Target, a DUF2383 domain-containing protein from Alphaproteobacteria: MVTTVGTETDIKSLVRDLIILEHDAIAAYETCIENLSDKSLATQVAAFRKDHQQHLDVLHEMARELSFDPPTSGDMKQVLTTGKVALAGLMGDATILKAMKTNEDDTVAAYRRAADHGDAVPKSKAFFASALADEERHRAWMDSTAASL

Starting antibody Fv: VH: DVQLQESGPSLVKPSQTLSLTCSVTGDSITNRLWSWIRKFPGNRLEYMGYVSYSGNTYYNPSLKSRISITRDTSKNQYYLDLNSVTTEDTATYYCANGGLQYWGQGTLVTVSA VL: DIVLTQSPATLSVTPGNSVSLSCRASQSIYLYLHWYQQKSHESPRLLIKYADNLMSGIPSRFRGRGRGTRFRLSINSVETEDFGMYFCQQDAGLLLTFGGGTKLEIK

Backbone model:
Amino acid sequence: MVTTVGTETDIKSLVRDLIILEHDAIAAYETCIENLSDKSLATQVAAFRKDHQQHLDVLHEMARELSFDPPTSGDMKQVLTTGKVALAGLMGDATILKAMKTNEDDTVAAYRRAADHGDAVPKSKAFFASALADEERHRAWMDSTAASL
Amino acid sequence: DVQLQESGPSLVKPSQTLSLTCSVTGDSITNRLWSWIRKFPGNRLEYMGYVSYSGNTYYNPSLKSRISITRDTSKNQYYLDLNSVTTEDTATYYCANGGLQYWGQGTLVTVSA
Amino acid sequence: DIVLTQSPATLSVTPGNSVSLSCRASQSIYLYLHWYQQKSHESPRLLIKYADNLMSGIPSRFRGRGRGTRFRLSINSVETEDFGMYFCQQDAGLLLTFGGGTKLEIK
């Protein structure tokens, strides 16, 4: 089951939920980097984590533009854990990357929906489309790399 | 590379308006939020406010009756005006982006009779 | 206003030793705590965002930890270039606030 992030009816809720999704994605990336045995794979995953950090920075600026406080721990939603594969305790790099690919399905779905959001202004739509492209690239790499192991 | 540079007077008399310019290169000012921060003698930092992508502003409540942040997108500059200054406004003033990653060099403004 | 309290105010260390700096928030700020270094006559330099995300170009001897109200910055094997002021900053609300700073100085 894929996340419901990106289905929000208003832009403030969308941006808030994307911030939550990106924080959880970064946490998953950190766990992935810690558990991968092949250092070259961990280096590539760390590079993808930087893209998520950049997305988070843009989303925080959007929150300020929209005059709302970013989410806190009390605002966390279960949506990020529904359908997500836990990385802790997984054995083997291929298995870990398959789990990461599944987690990237959530970010791809969320940004695809965000790019089509009716209340998004052209500048926001451009960012959402760029972030979608990043997530599609991350997912494709994880999928093909896991298959080759 | 985004670069910021503050400019303006280094000495302002009490009751006057302190006016500073931040010149931005390496990015359009319409692409980010832009902030002013000041550092008092004794190393206390204070966030003053920002101007956003659309030109909306946010001001620190302690300053909001005296502060104005504006921009000129054709010059890729944004500005600080602080009215009715006192010696307590003596500080080093910095411009920075909204995420406070890129900072200018800072400019010391002394308020003295 | 969200108040950030840094401790200690001054920390004297011999190069090569490790240190840990504290920042406490007056209310939960989740992960929205950032660390800056400021050397004499320089602008603040962003070291760490969101409690533990090391910025590009910052040496790996810098590490951040924390969540909620308690945060720490660690420097493993302090180098001579690390001496200066360290500030924490939060952006959990529209009004950004800074800690009072920790001065890291040679022992």

Heavy- and light-chain residues carry the prefixes H: and L:, and target residues have none. Numbering runs sequentially along each chain, without an antibody numbering scheme. All structures and binding effects here are computed and would need to be confirmed by experiment.

The site is a largely helical surface with an adjoining loop. The heavy chain meets the charged residues E61, R64, E65 and K123. The light chain covers H23, Q53, L56, D57 and H60, and reaches the loop around P70 to T72. Each mutant is built on and compared with the template, the best design so far.

## Mutant 1: H:S52K/L:L94F

H:S52, in CDR-H2, hydrogen-bonds to E65. L:L94, in CDR-L3, lies against R64 and bonds to it through its backbone. With lysine and phenylalanine in their places, the Fv is predicted to bind far worse, and the template stays.

The model finds no reliable binding mode. Lysine complements E65 in charge, but both new side chains are larger and may crowd the interface. Neither edit can be blamed individually.

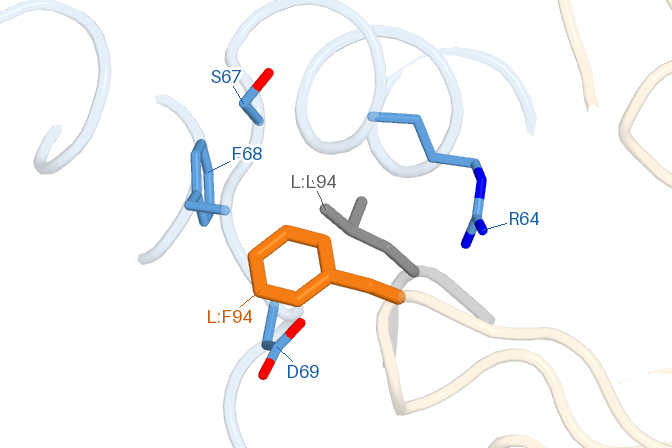
L:L94F laid onto the template's pose near R64, S67, F68 and D69, with the old side chain gray, the new one orange and target residues blue. The close-ups each come from a single predicted structure, whose polar contacts are dashed; the discussion ignores those that don't recur across predictions.

## Mutant 2: H:S54D

H:S54, also in CDR-H2, hydrogen-bonds to E65. Aspartate here makes the Fv much less likely to bind, by the model, and is dropped.

No convincing complex forms. The edit exchanges a hydrogen-bond donor for a negative charge beside a glutamate, so repulsion is a likely cause.

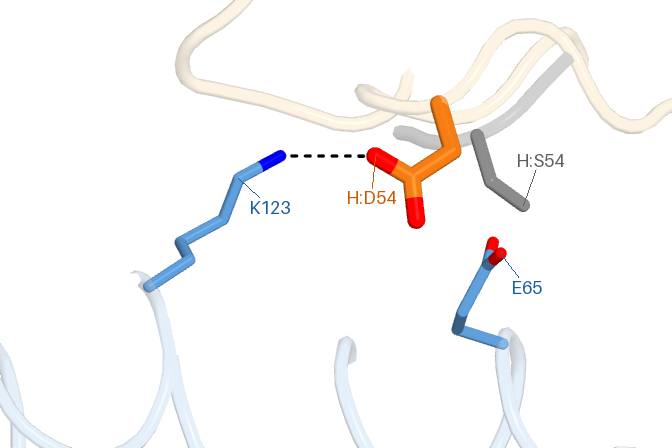
H:S54D with E65 and K123.

## Mutant 3: L:N53Q

L:N53, in CDR-L2, rests against the target's Q53. Lengthening it to glutamine is predicted to diminish binding sharply, so asparagine remains.

The Fv has no dependable placement on the target. The amide chemistry is unchanged, which suggests that length matters, but the contacts do not explain so large an effect.

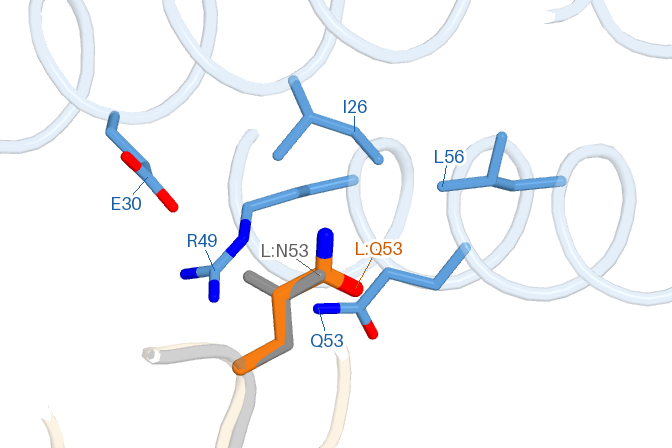
L:N53Q laid onto the template's pose, with I26, E30, R49, Q53 and L56.

## Mutant 4: L:Y30Q/L:L31F

In CDR-L1, L:Y30 lies against T72, S73 and M76, while L:L31 only grazes H23. With glutamine and phenylalanine, the modelled interface improves, and this mutant becomes the template.

L:Q30 contacts T72 and hydrogen-bonds to its backbone. L:F31 spreads over H23, I26 and L56, a patch suited to a nonpolar ring. Elsewhere, H:N56 gains a bond to the E65 backbone, while L:Y32 loses its contact with P70 and its bond to P71. Either edit, or both, could account for the gain.

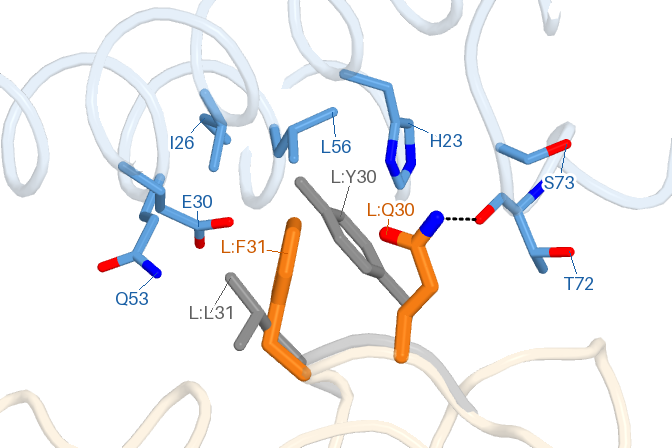
L:Y30Q/L:L31F, with the old binder laid onto the new pose, near H23, I26, E30, Q53, L56, T72 and S73.

## Mutant 5: L:L94H

L:L94 now sits against R64 and D69, with its backbone bonded to D69. The histidine mutant is predicted to bind much worse and is set aside.

It yields no trustworthy pose. A rigid, polar ring may fit poorly where leucine lies along the arginine side chain. Mutant 1 also put a ring here, although its second edit clouds the comparison.

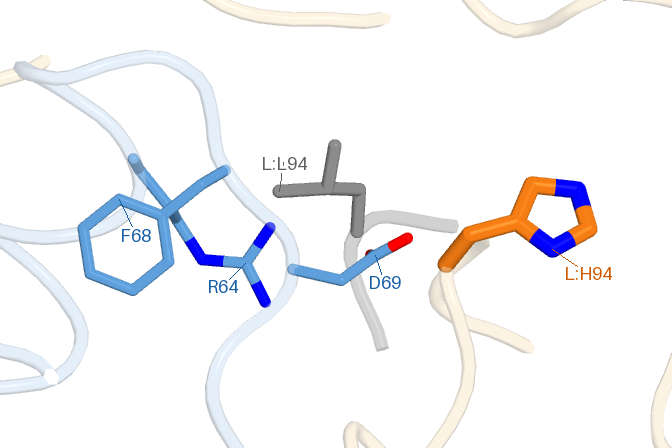
L:L94H laid onto the template's pose, with R64, F68 and D69.

## Mutant 6: H:G98S

H:G98, in CDR-H3, has no lasting contact with the target. Serine is predicted to boost binding, and the edit joins the template.

H:S98 only brushes E61, too little to explain the gain. It may restrain the loop more than glycine does, or offer a hydroxyl near the carboxylate.

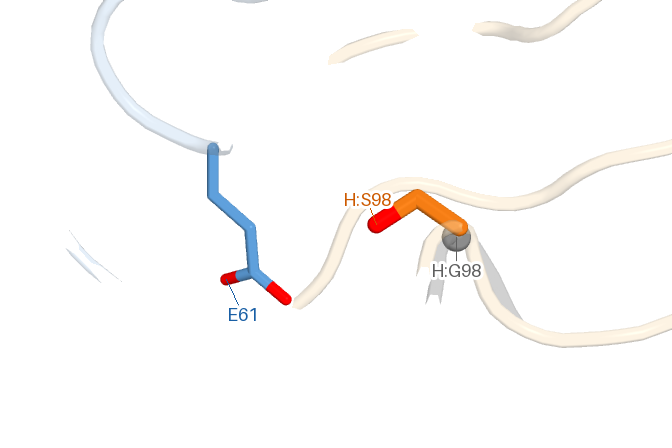
H:G98S with E61.

## Mutant 7: L:F31P

L:F31 covers H23, I26 and L56. With proline, predicted binding is about the same, and the template keeps phenylalanine.

L:P31 hardly reaches H23. However, L:Y32 recovers its contact with P70 and its bond to the P71 backbone, and L:Q30 makes a backbone-to-backbone bond with S73. A better hold on the target loop may offset the lost packing, so the aromatic ring seems dispensable.

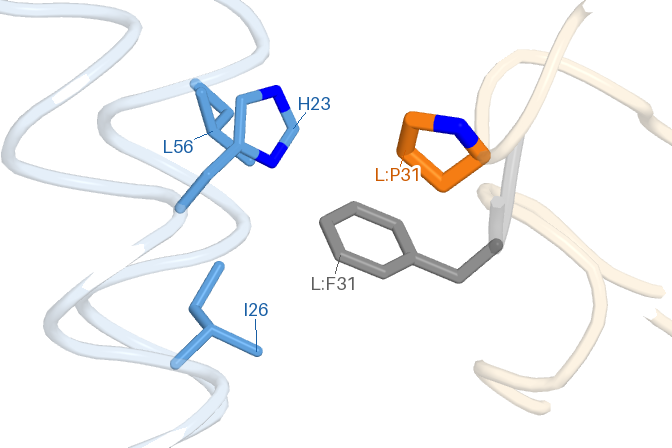
L:F31P with H23, I26 and L56.

## Mutant 8: H:L33Y

H:L33, in CDR-H1, nestles against E61 and R64. The modelled interface deteriorates with tyrosine, and the edit is not kept.

H:Y33 retains both partners and adds a hydrogen bond to R64, with further bonds appearing at H:N56 and L:L94. The contacts therefore do not account for the decline. The ring may be too bulky for this spot.

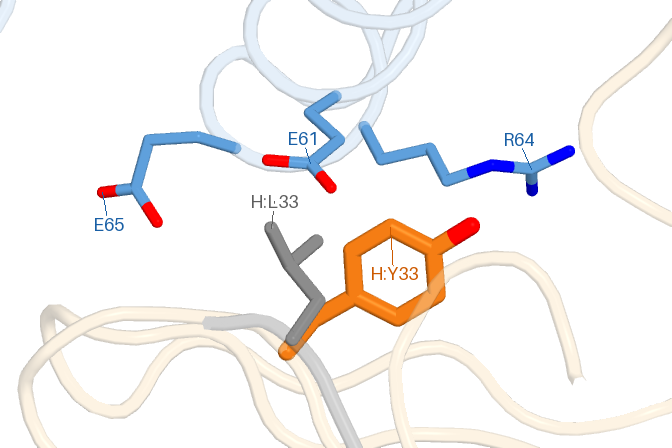
H:L33Y with E61, R64 and E65.

## Mutant 9: H:Y50Q

H:Y50, in CDR-H2, lies along R64 and hydrogen-bonds to its backbone. The glutamine mutant is less likely to bind, by the model, so tyrosine stays.

H:Q50 still bonds to R64, and H:Y47 and L:L94 gain bonds to it too. But the ring's packing and its bond to the backbone are gone. An aromatic face probably serves this arginine better than additional polar contacts.

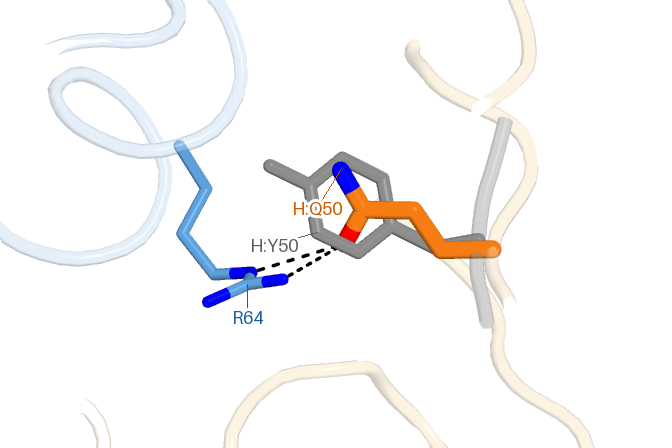
H:Y50Q with R64.

## Mutant 10: L:Y32D

L:Y32, in CDR-L1, both packs against and hydrogen-bonds to H23 and H60. Aspartate is predicted to diminish binding greatly, leaving the template unchanged.

The model cannot place this Fv with confidence. A short, charged side chain presumably cannot span the two histidines or replace the ring's surface.

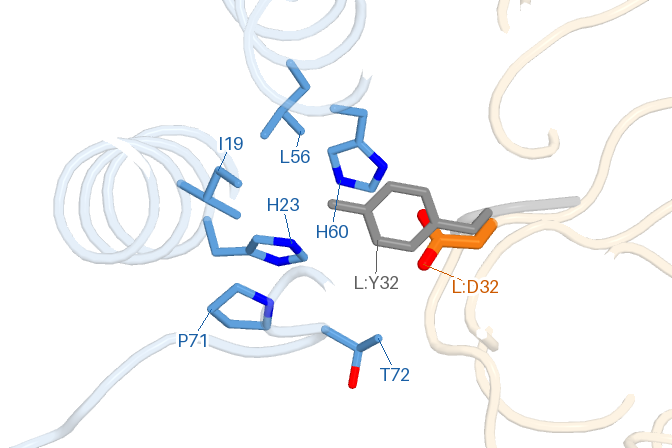
L:Y32D laid onto the template's pose, with I19, H23, L56, H60, P71 and T72.

## Mutant 11: H:S54N

H:S54 now bonds to E65 through both its backbone and its side chain. With asparagine the Fv is predicted to bind worse, and serine is retained.

H:N54 keeps these bonds and adds packing on E65, so no lost contact explains the result. The penalty is milder than with aspartate, consistent with a position that prefers a small side chain and tolerates negative charge especially poorly.

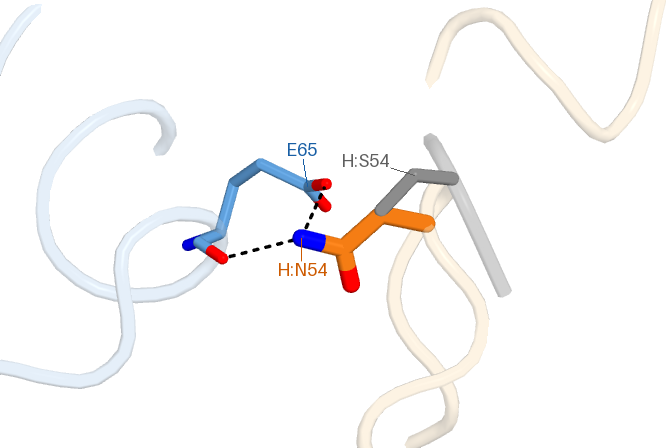
H:S54N with E65.

## Mutant 12: H:L33I

H:L33 still rests on E61 and R64. Its isomer isoleucine makes the Fv more likely to bind, by the model, and is carried forward.

H:I33 has the same partners. L:Y32 gains contact with L56, while L:Q30 loses its packing on T72 and L:G93 its bond to R64. These shifts give no clear explanation. Isoleucine's shape may better fit the nonpolar stems of E61 and R64, without tyrosine's bulk.

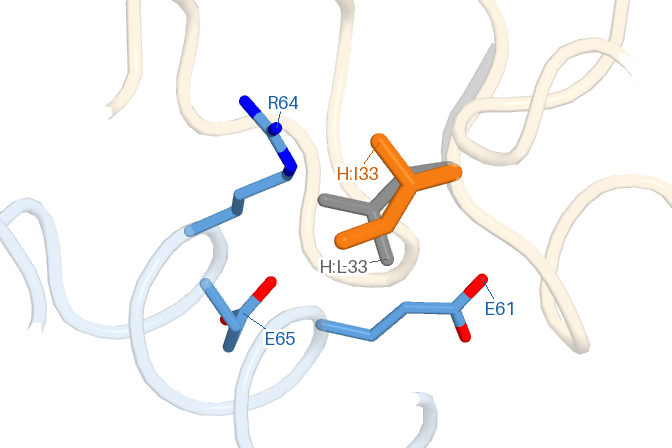
H:L33I with E61, R64 and E65.

## Mutant 13: H:I33T

H:I33 packs against E61 and R64. With threonine, the modelled interface deteriorates severely, and isoleucine stays.

H:T33 hydrogen-bonds to E61 through its side chain and backbone, but no longer packs on either residue. Threonine branches as isoleucine does, so branching alone is not enough. The variants here together point to a medium-sized aliphatic side chain, despite the charged surroundings.

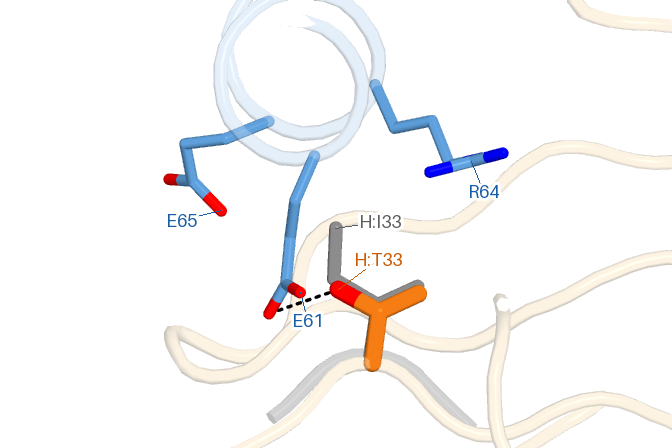
H:I33T with E61, R64 and E65.

## Mutant 14: L:Q30G

L:Q30 now leans on S73. Removing its side chain is predicted to boost binding, and the glycine mutant becomes the template.

L:G30 scarcely touches T72, but L:Y32 now packs on P70 and P71 and bonds to the P71 backbone. Some contacts go, including H:N56 with E65 and L:L94 with F68. Glycine may give CDR-L1 the room or flexibility to seat L:Y32 against the target loop.

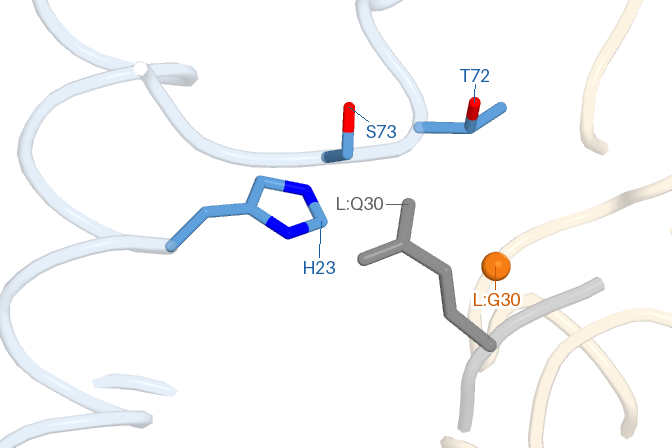
L:Q30G with H23, T72 and S73.

## The final design

Mutant 14 is the best overall. It carries H:L33I/H:G98S/L:Y30G/L:L31F, has a confidently modelled interface, and is predicted to bind far better than the starting Fv.

Final sequence: VH: DVQLQESGPSLVKPSQTLSLTCSVTGDSITNRIWSWIRKFPGNRLEYMGYVSYSGNTYYNPSLKSRISITRDTSKNQYYLDLNSVTTEDTATYYCANSGLQYWGQGTLVTVSA VL: DIVLTQSPATLSVTPGNSVSLSCRASQSIGFYLHWYQQKSHESPRLLIKYADNLMSGIPSRFRGRGRGTRFRLSINSVETEDFGMYFCQQDAGLLLTFGGGTKLEIK

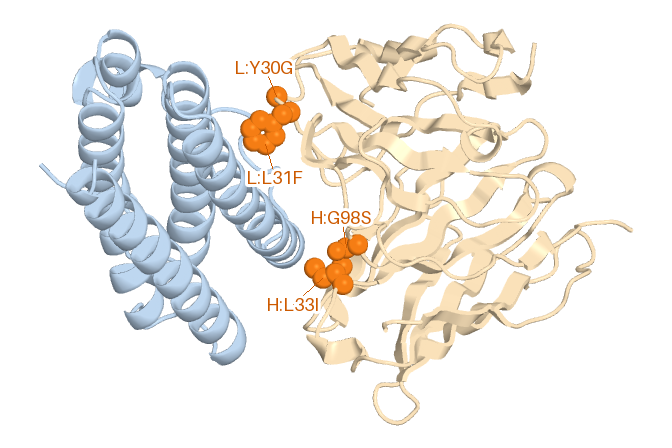
The whole final complex, with the target pale blue, the binder pale orange and side chains that differ from the start as orange spheres.

## What this target wants

Around E61, R64 and E65, the predictions favor close packing alongside small hydrogen-bond donors. H:I33 supplies a medium aliphatic side chain, H:Y50 an aromatic ring against R64, and L:L94 further nonpolar contact with that arginine. Serine is preferred at H:54, which bonds to E65 together with H:S52, and at H:98, which bonds to E61 in the final model.

Around H23, H60 and the P70 to T72 loop, they favor tyrosine at L:32 and glycine at L:30. L:31 is more permissive, with phenylalanine and proline faring similarly. Near Q53, L:N53 is preferred to the longer glutamine. The final model also has L:Y50 against the Q53 to H60 stretch, and salt bridges from L:K49 to D57, L:D52 to R49, L:R67 to E30 and L:D91 to R64, though no mutant tests these.

The predictions disfavor aspartate at H:54 or L:32, asparagine at H:54, histidine at L:94, and the H:S52K/L:L94F pair. They also argue against trading packing for hydrogen bonds at H:33 or H:50, or adding a ring at H:33. Even on this charged surface, extra polar contacts do not ensure better predicted binding.